# A minibinder against a DUF2971 domain-containing protein

A tryptophan on a β-strand stands out in this site on a DUF2971 domain-containing protein from Legionellaceae, where most of the surface consists of loops rich in aromatic residues. A helical, 92-residue minibinder faces it. All structures and outcomes described here come from computation, with no assay behind them.

Target sequence: MLIEPHKHILKKPHGNKDIYKIIPGSYFLDMIKQKYLYFRRVDTYSDDLNDSALPNKDRILSQQSKFQYAPNISMSDYYDKCRSKSYACCFTTQISNYIWRHYCDNDPNAICIVFKSGQLIKYLNSTLSNSRLIINERVHHDFFWINYGLVKYIDYDDQYLLELLPNPTEYLYIKNRKYSKEKEFRISLSCLQYGHYVLPNGEELQFPESIKLEFDFTKKVVKRLEIRSNHNNNFIREIKQALGNNINIKIL

Starting binder sequence: SIFEFIDRFLSLISDFAEQKDKDEQIKIVKEMQKLVRNAKLSNPDENKRKMKELFDKLEELVSNGDNDEIIKVLADIYILFIFSFESFRRRS

Predicted starting complex, target first:
């Protein structure tokens, strides 16, 4: 199965575009050793940042109309249920001193992971048949619609029709224009609201605040790592022990 | 797969929302109907009848459209489509 954004809904970067993810060094070491990407449930984001997959929250939540031929839920209930079952992994296409300061100013082992967007997506497409999500137990990703794309930055008053359409996946990629300097790229995992999901053992699938997608950083998917000059003495050694000696590391 | 049908349907909704020519909007509605007819829906006779009713209402609203009514009917069609997929119900 090929992961592709909708041509009319989601935009993808050019394949040679660099995308960046800044994280604490300890989180990075755990990710490369345990071989996963971290995804956060989108309803855990701050509403005042307008990235909770509910653009113009007041307008959308005012839609209390019931669906005519579906379960007795409102449009706003449906959107809220969808975002509580949707996850994102976030990147930027434009690294800056602002982003370094906001995420990791006090962490000498803070690290920037650099990917080429096309290589990252090509790797994900080549591994989807074997990848599992770690949600209490390992489950196949078939429960989730997988998408990726650039975040659109809009004036919510100019997008009335799109905000009111039942497209909760697109909402994962819409932020207020005031945040446009973030230049985000996202990979998303979304469930549509529909009943209960039951695991093979009979238990209901839970949707915790975060999940992990199996991901092997030793494959040629990482373009380079960028680390701070004040990193701890053993940090590069720990990275090379997990990823091999050929990994491209740039000291800033 | 089910997500391929949903993906195509959401693309048609986007095309409909961007189209300013009412005759072209009707063509897009007909494409939506074709996609729904080709889907393997649960209770196909009942759900296809409900879909025809909603699509007929949408076509009427294109001609004399109140945007809020159009959006509501599109939402009704989308949700009926999602909930009518038999294999979608217990995806595990």
């Amino acid at each position: 199965m090929l992961i592709e954004p909708h041509k009319h809904i989601l935009k993808k970067p050019h394949g040679n575009k660099d995308i960046y993810k800044i994280i604490p060094g300890s989180y990075f070491l755990d990710m490369i050793k345990q071989k996963y990407l971290y995804f956060r449930r989108v309803d855990t984001y701050s509403d005042d940042l307008n990235d909770s997959a509910l653009p113009n929250k007041d307008r959308i939540l005012s839609q209390q109309s019931k669906f005519q031929y579906a379960p007795n839920i409102s449009m706003s209930d449906y959107y809220d249920k969808c975002r509580s079952k949707s996850y994102a992994c976030c990147f930027t296409t434009q690294i800056s001193n602002y982003i370094w300061r906001h995420y990791c100013d006090n962490d000498p082992n803070a690290i920037c992971i650099v990917f080429k967007s096309g290589q990252l997506i090509k790797y994900l497409n080549s591994t989807l048949s074997n990848s599992r999500l770690i949600i209490n137990e390992r489950v196949h990703h078939d429960f989730f619609w997988i998408n990726y794309g650039l975040v659109k930055y809009i004036d919510y008053d100019d997008q009335y029709l799109l905000e009111l359409l039942p497209n909760p996946t697109e909402y994962l990629y819409i932020k207020n224009r005031k945040y446009s300097k973030e230049k985000e790229f996202r990979i998303s995992l979304s469930c549509l609201q529909y009943g209960h999901y039951v695991l093979p053992n009979g238990e209901e699938l839970q949707f915790p605040e975060s999940i992990k997608l199996e991901f092997d950083f030793t494959k040629k998917v990482v373009k380079r790592l960028e680390i701070r000059s004040n990193h701890n003495n053993n940090f590069i050694r720990e990275i090379k022990q997990a990823l091999g000696n050929n990994i491209n590391i740039k000291i800033l | 797969s089910i997500f391929e049908f949903i993906d195509r349907f959401l693309s048609l909704i986007s095309d409909f929302a961007e189209q300013k020519d009412k005759d072209e909007q009707i063509k897009i509605v007909k494409e939506m109907q074709k996609l729904v007819r080709n889907a393997k829906l649960s209770n196909p006779d009942e759900n296809k009848r409900k879909m025809k009713e909603l699509f007929d209402k949408l076509e009427e609203l294109v001609s004399n459209g109140d945007n809020d009514e159009i959006i509501k009917v599109l939402a009704d069609i989308y949700i009926l489509f999602i909930f009518s997929f038999e294999s979608f119900r217990r995806r595990s």

At the start, binder helix 1 lies against the target's Trp145, helix 3 meets its Tyr69, and helix 4 covers its Phe67, Tyr78 and Pro166. Each variant is compared with the current lead, the best design up to that point, and every swap is in the binder.

## The ends of the binder and the edges of the site

The first variant has arginine in place of Phe3, glutamine in place of Ile70, valine in place of Ile71 and phenylalanine in place of Arg90. It outperforms the start in silico and becomes the current lead. Arg3, in helix 1, keeps the old packing on target Trp145 while adding a salt bridge to Asp142 and a hydrogen bond to the Phe144 backbone. In helix 4, Val71 trades target Leu161 for Leu165 and Pro166, and position 70 still has no lasting contact. In the tail, Phe90 rests on target Gln193 and Tyr197, where arginine only grazed Tyr194. The pose also moves, so no single swap can be credited.

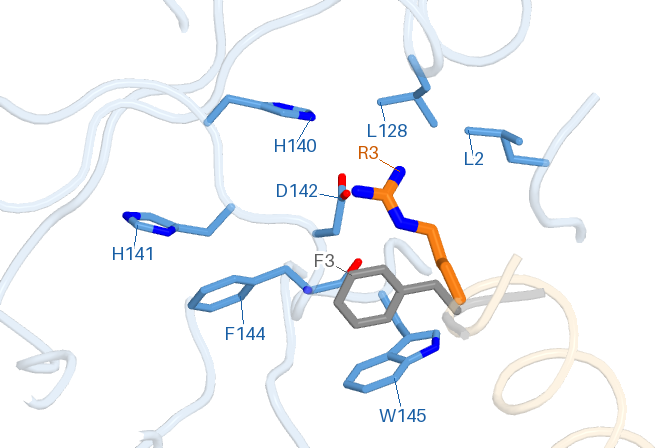
Arginine (orange) in place of Phe3 (gray, old binder laid onto the new pose), with target Asp142, Phe144 and Trp145 in blue. Here and below, any dashes link polar atoms that lie close in one sampled model; the text counts only contacts that most of the models share.

Aspartate in place of Glu18, with proline in place of Lys50, is strongly disfavored by the calculation, which finds no reliable binding mode. Glu18 had packed on target His8, and Lys50 on Tyr69. Proline lacks a backbone NH and may disrupt helix 3, while aspartate has less reach.

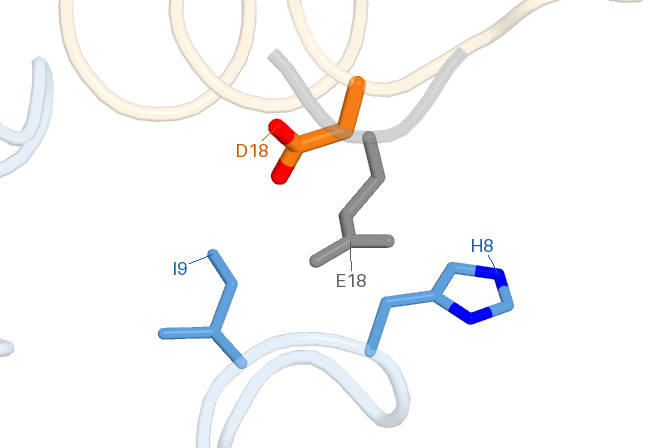
Aspartate in place of Glu18, laid onto the earlier pose, near target His8 and Ile9.

With phenylalanine in place of Leu10 and methionine in place of Leu74, the predicted effect is negative. Phe10 packs on target Asn167 and Pro168, where leucine made little contact, but Met74 gives up Pro166 and binder Ser14 loses its hydrogen bond to Asn167. The added bulk apparently does not offset these losses.

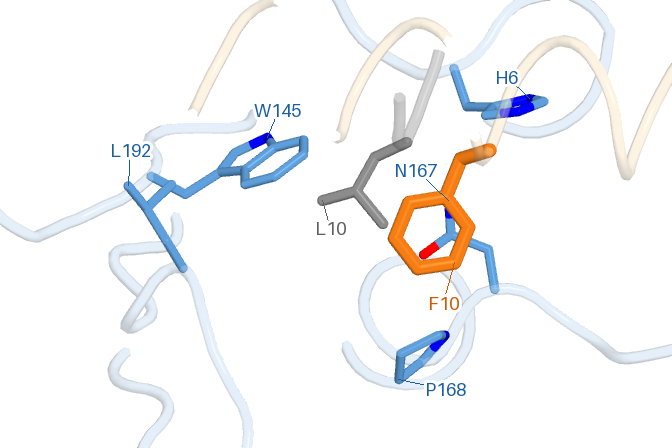
Phenylalanine in place of Leu10, among target His6, Trp145, Asn167, Pro168 and Leu192.

## Helix 4 and the loop around target Tyr69

Methionine in place of Ile6, alanine in place of Ser11, phenylalanine in place of Leu74 and asparagine in place of Asp76 are together predicted to be highly deleterious. The complex cannot be modelled with confidence. Ser11 scarcely met the target, but Ile6 lay on its Trp145, Leu74 on Pro166, and Asp76 hydrogen-bonded to the Gln68 backbone. Any of these disturbances could be responsible.

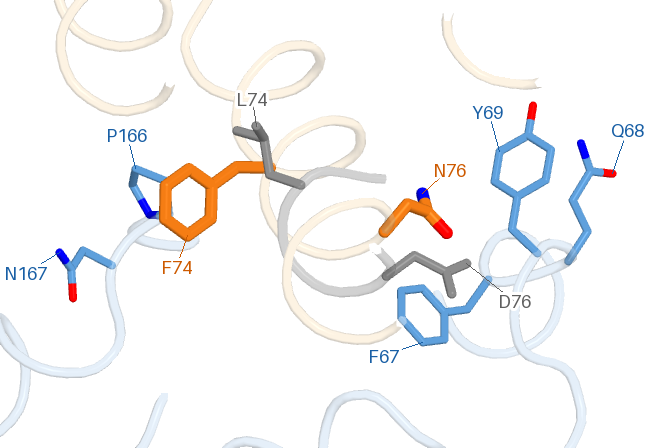
Asparagine in place of Asp76 and phenylalanine in place of Leu74, with target Phe67, Gln68, Tyr69 and Pro166.

A variant with glycine in place of Glu53 and glutamine in place of Asp76 underperforms badly in silico, leaving the pose uncertain. Glycine cannot keep the hydrogen bond to target Tyr69 and tends to loosen helices. Glutamine removes the charge at 76, plausibly weakening the hold on the same loop.

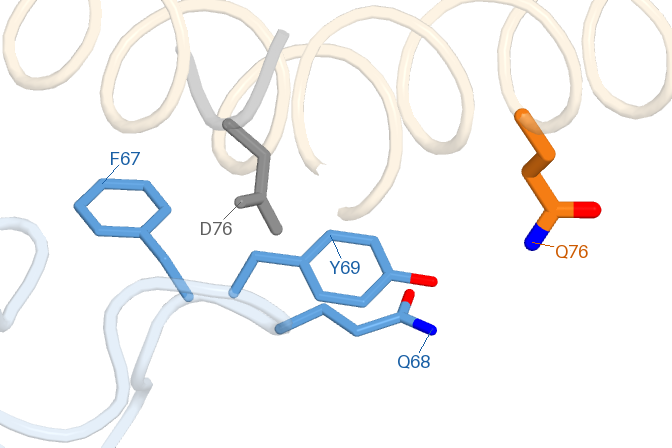
Glutamine in place of Asp76, laid onto the earlier pose, beside target Phe67, Gln68 and Tyr69.

The calculation heavily disfavors glutamine in place of Ile13 with phenylalanine in place of Glu53. Gln13 keeps target Pro166 and adds Leu165, but sets a polar group against nonpolar side chains. Phe53 packs on target Tyr69 instead of hydrogen-bonding to it, and the pose shifts. Both swaps preserve contact while changing its chemistry, which may explain the cost.

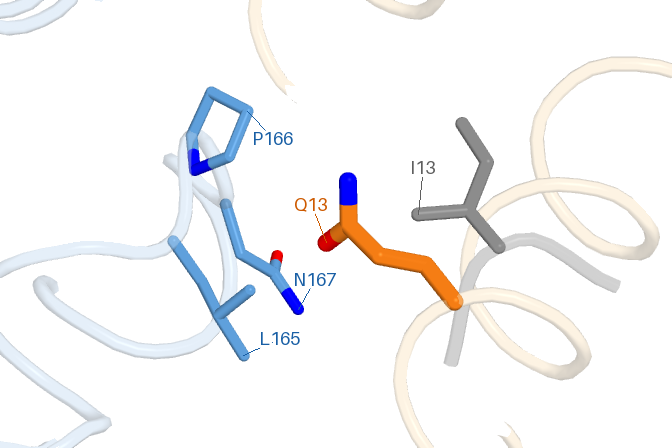
Glutamine in place of Ile13, against target Leu165, Pro166 and Asn167.

## The target's Pro166 patch and the binder's tail

Valine in place of both Ile13 and Ala17, glycine in place of Val71 and aspartate in place of Phe88 have a negative predicted effect. Val13 retains target Pro166, but Val17 leaves it as the binder repositions. Gly71 forfeits the packing on target Leu164, Leu165 and Pro166, and Asp88 loses Gln193. Reduced nonpolar coverage is a likely cause.

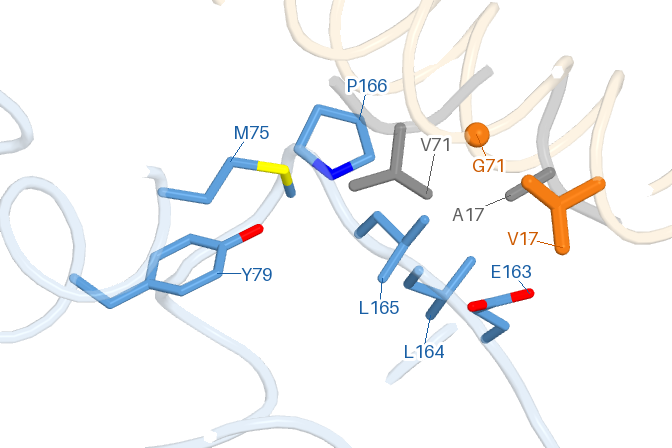
Glycine in place of Val71 and valine in place of Ala17, with target Glu163, Leu164, Leu165 and Pro166.

Isoleucine in place of Leu74, paired with asparagine in place of Phe90, underperforms in silico. Ile74 still meets target Pro166, whereas Asn90 keeps neither Gln193 nor Tyr197. The missing ring seems the likelier explanation, although contacts elsewhere also disappear.

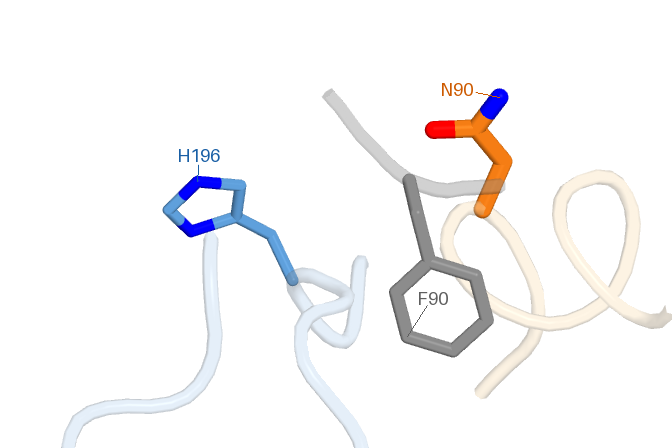
Asparagine in place of Phe90, with the old binder laid onto the new pose, near target His196.

## The surface around target Phe67

Valine in place of Ala75 and glutamate in place of Asp76 are predicted to be beneficial, and this variant becomes the current lead. Alanine touched target Phe67 and Tyr78; valine also reaches Met75 and Pro166, apparently filling the hydrophobic space better. Glu76 keeps the hydrogen bond to the target's Gln68 backbone and adds another to that of Tyr69, perhaps through its longer reach.

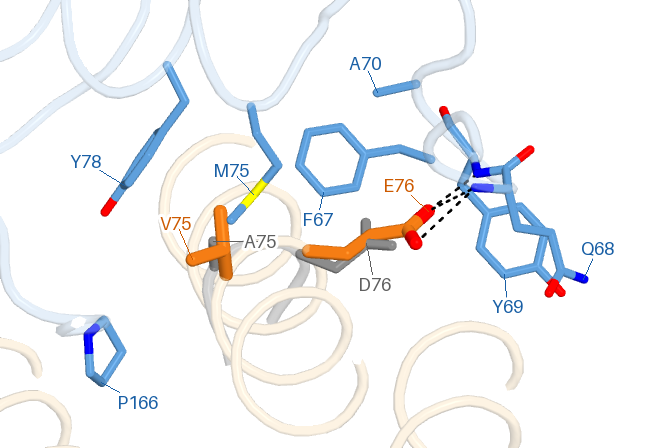
Glutamate in place of Asp76 and valine in place of Ala75, facing target Phe67, Gln68, Tyr69, Met75, Tyr78 and Pro166.

For valine in place of Ile6 with arginine in place of Glu76, the predicted effect is sharply negative. No dependable pose emerges. Valine offers target Trp145 slightly less surface, while arginine, unlike a carboxylate, cannot accept hydrogen bonds from backbone NH groups through its side chain.

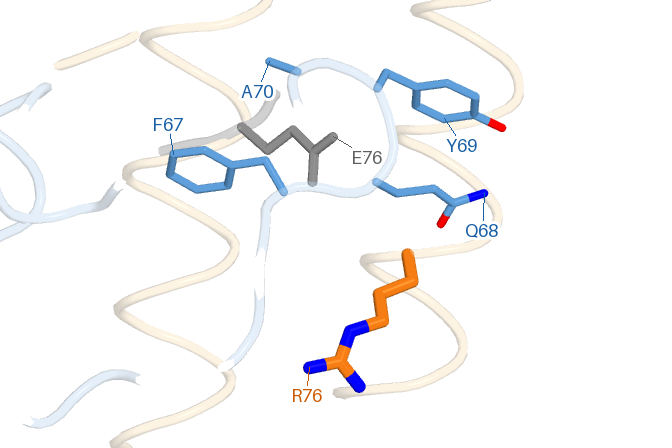
Arginine in place of Glu76, laid onto the earlier pose, beside target Phe67, Gln68, Tyr69 and Ala70.

Valine in place of Ile6, arginine in place of Glu18, lysine in place of Glu69 and leucine in place of Ile79 are collectively predicted to be neutral, so the current lead stands. Val6 still packs on target Trp145, which points to Arg76 as the previous variant's liability. Arg18 keeps target His8 and gains a salt bridge to Glu170, Lys69 loses a marginal contact with Ser65, and Leu79 adds Tyr194 to Phe67 and Tyr78. The extra contacts bring no net advantage.

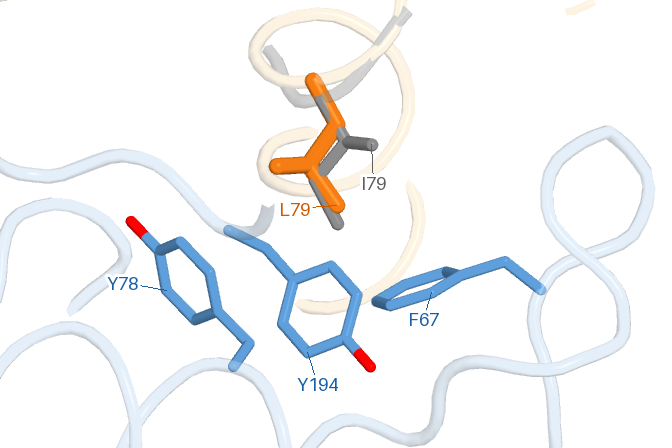
Leucine in place of Ile79, with target Phe67, Tyr78 and Tyr194.

Leucine in place of Arg3, with phenylalanine in place of Glu76, is strongly disfavored by the calculation, and the binder's placement becomes unreliable. The old residues hydrogen-bonded to the target backbone, Arg3 at Phe144 and Glu76 at Gln68 and Tyr69. Neither new side chain can form such bonds.

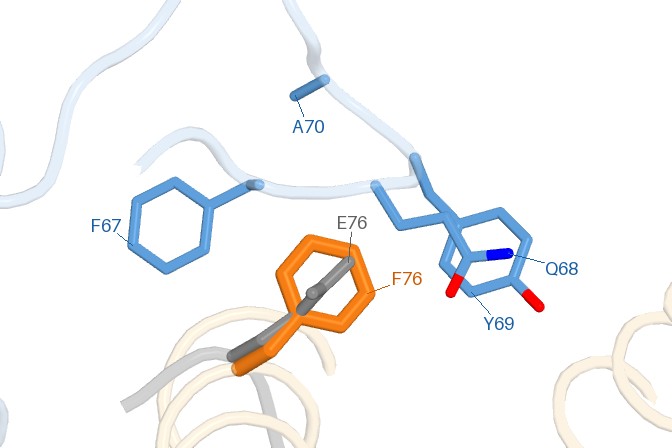
Phenylalanine in place of Glu76, near target Phe67, Gln68, Tyr69 and Ala70.

Leucine in place of Ile6, asparagine in place of Ser14, aspartate in place of Glu53 and valine in place of Lys72 underperform severely in silico, with no trustworthy complex. The original residues engaged target Trp145, His6 and Glu170, Tyr69, and the Ser65 region, respectively. Losing Lys72 may matter most, since valine cannot reproduce its hydrogen bonds to Ser65 and Lys66 or easily span Phe67 and Met75.

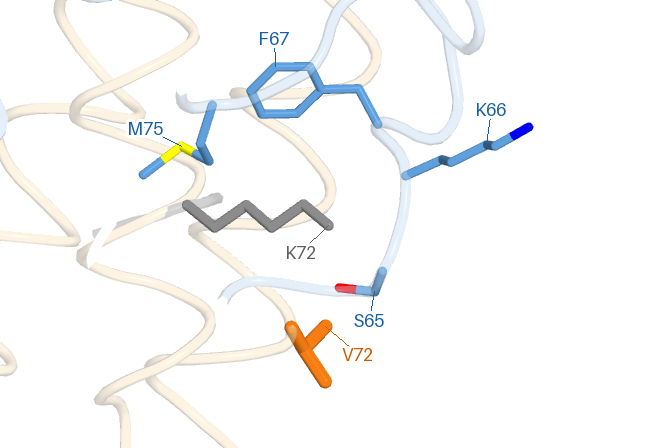
Valine in place of Lys72, laid onto the earlier pose, by target Ser65, Lys66, Phe67 and Met75.

## Helix 1 and its neighbors across the interface

The predicted effect of phenylalanine in place of Leu10 with lysine in place of Glu76 is markedly negative. The model settles on no convincing arrangement. Leu10 had packed on target Leu192, and Glu76 had bonded to the Gln68 and Tyr69 backbone. Phe10 was compatible with a pose in an earlier lead, so the charge reversal at 76 is the stronger suspect.

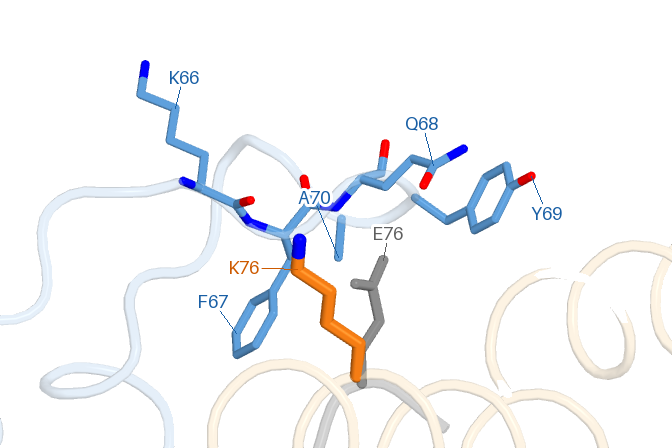
Lysine in place of Glu76, laid onto the earlier pose, beside target Lys66, Phe67, Gln68 and Tyr69.

Isoleucine in place of Leu10 and aspartate in place of Ser14 are favored by the calculation, and both are carried forward. Ile10 keeps target Leu192 and adds Trp145. Asp14 exchanges serine's contacts with target His6 and Glu170 for packing on Lys7 and Asn167 and a hydrogen bond to Asn167. The branched side chain may fit better, and the nearby lysine may suit an acid.

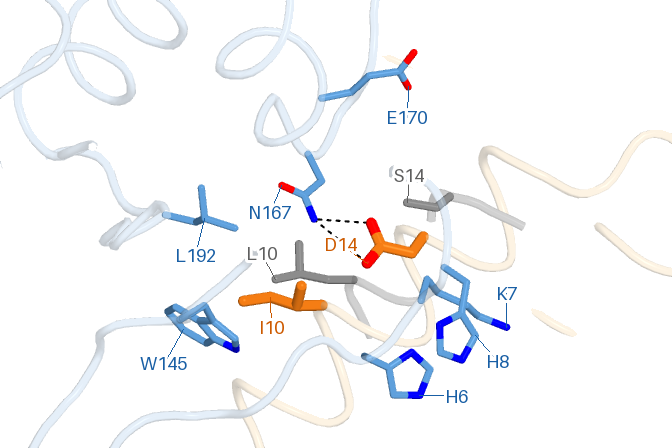
Aspartate in place of Ser14 and isoleucine in place of Leu10, among target Lys7, Trp145, Asn167, Glu170 and Leu192.

## What the target asks of a binder

This last variant is the best overall, far outperforming the start in silico with a confidently predicted interface. Its sequence is: SIREFIDRFISLIDDFAEQKDKDEQIKIVKEMQKLVRNAKLSNPDENKRKMKELFDKLEELVSNGDNDEQVKVLVEIYILFIFSFESFRFRS

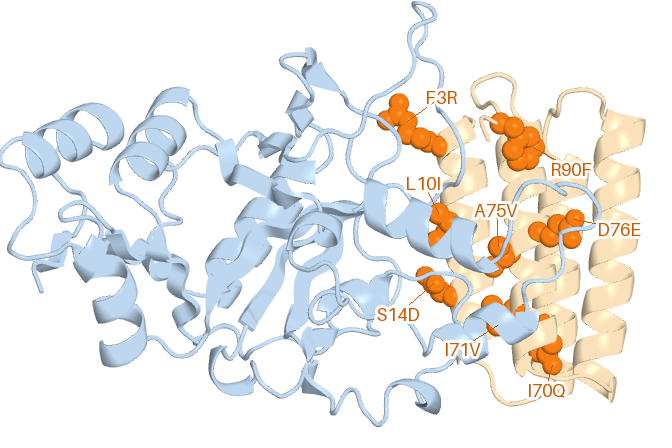
The final complex, with the target pale blue, the binder pale orange and side chains that differ from the start as orange spheres.

The predictions favor an acid at binder position 76, against the backbone of target Gln68 and Tyr69, with Glu53 bonding to Tyr69 and Lys72 to Ser65. They favor aliphatic side chains at 13, 71, 74, 75 and 79 over the surface formed by target Phe67, Tyr78 and Pro166, and at 6 and 10 against Trp145. Around this core, the preferred design has Arg3 paired with target Asp142, Asp14 bonded to Asn167, and aromatic rings at 88 and 90 in the tail.

Because swaps always come in groups, each preference is an inference. The most consistent warning is against losing the acid at 76: every variant with an amide, basic or aromatic residue there is strongly disfavored. The predictions also argue against replacing Glu53, putting proline or glycine into the contacting helices, and making the residues over target Pro166 polar.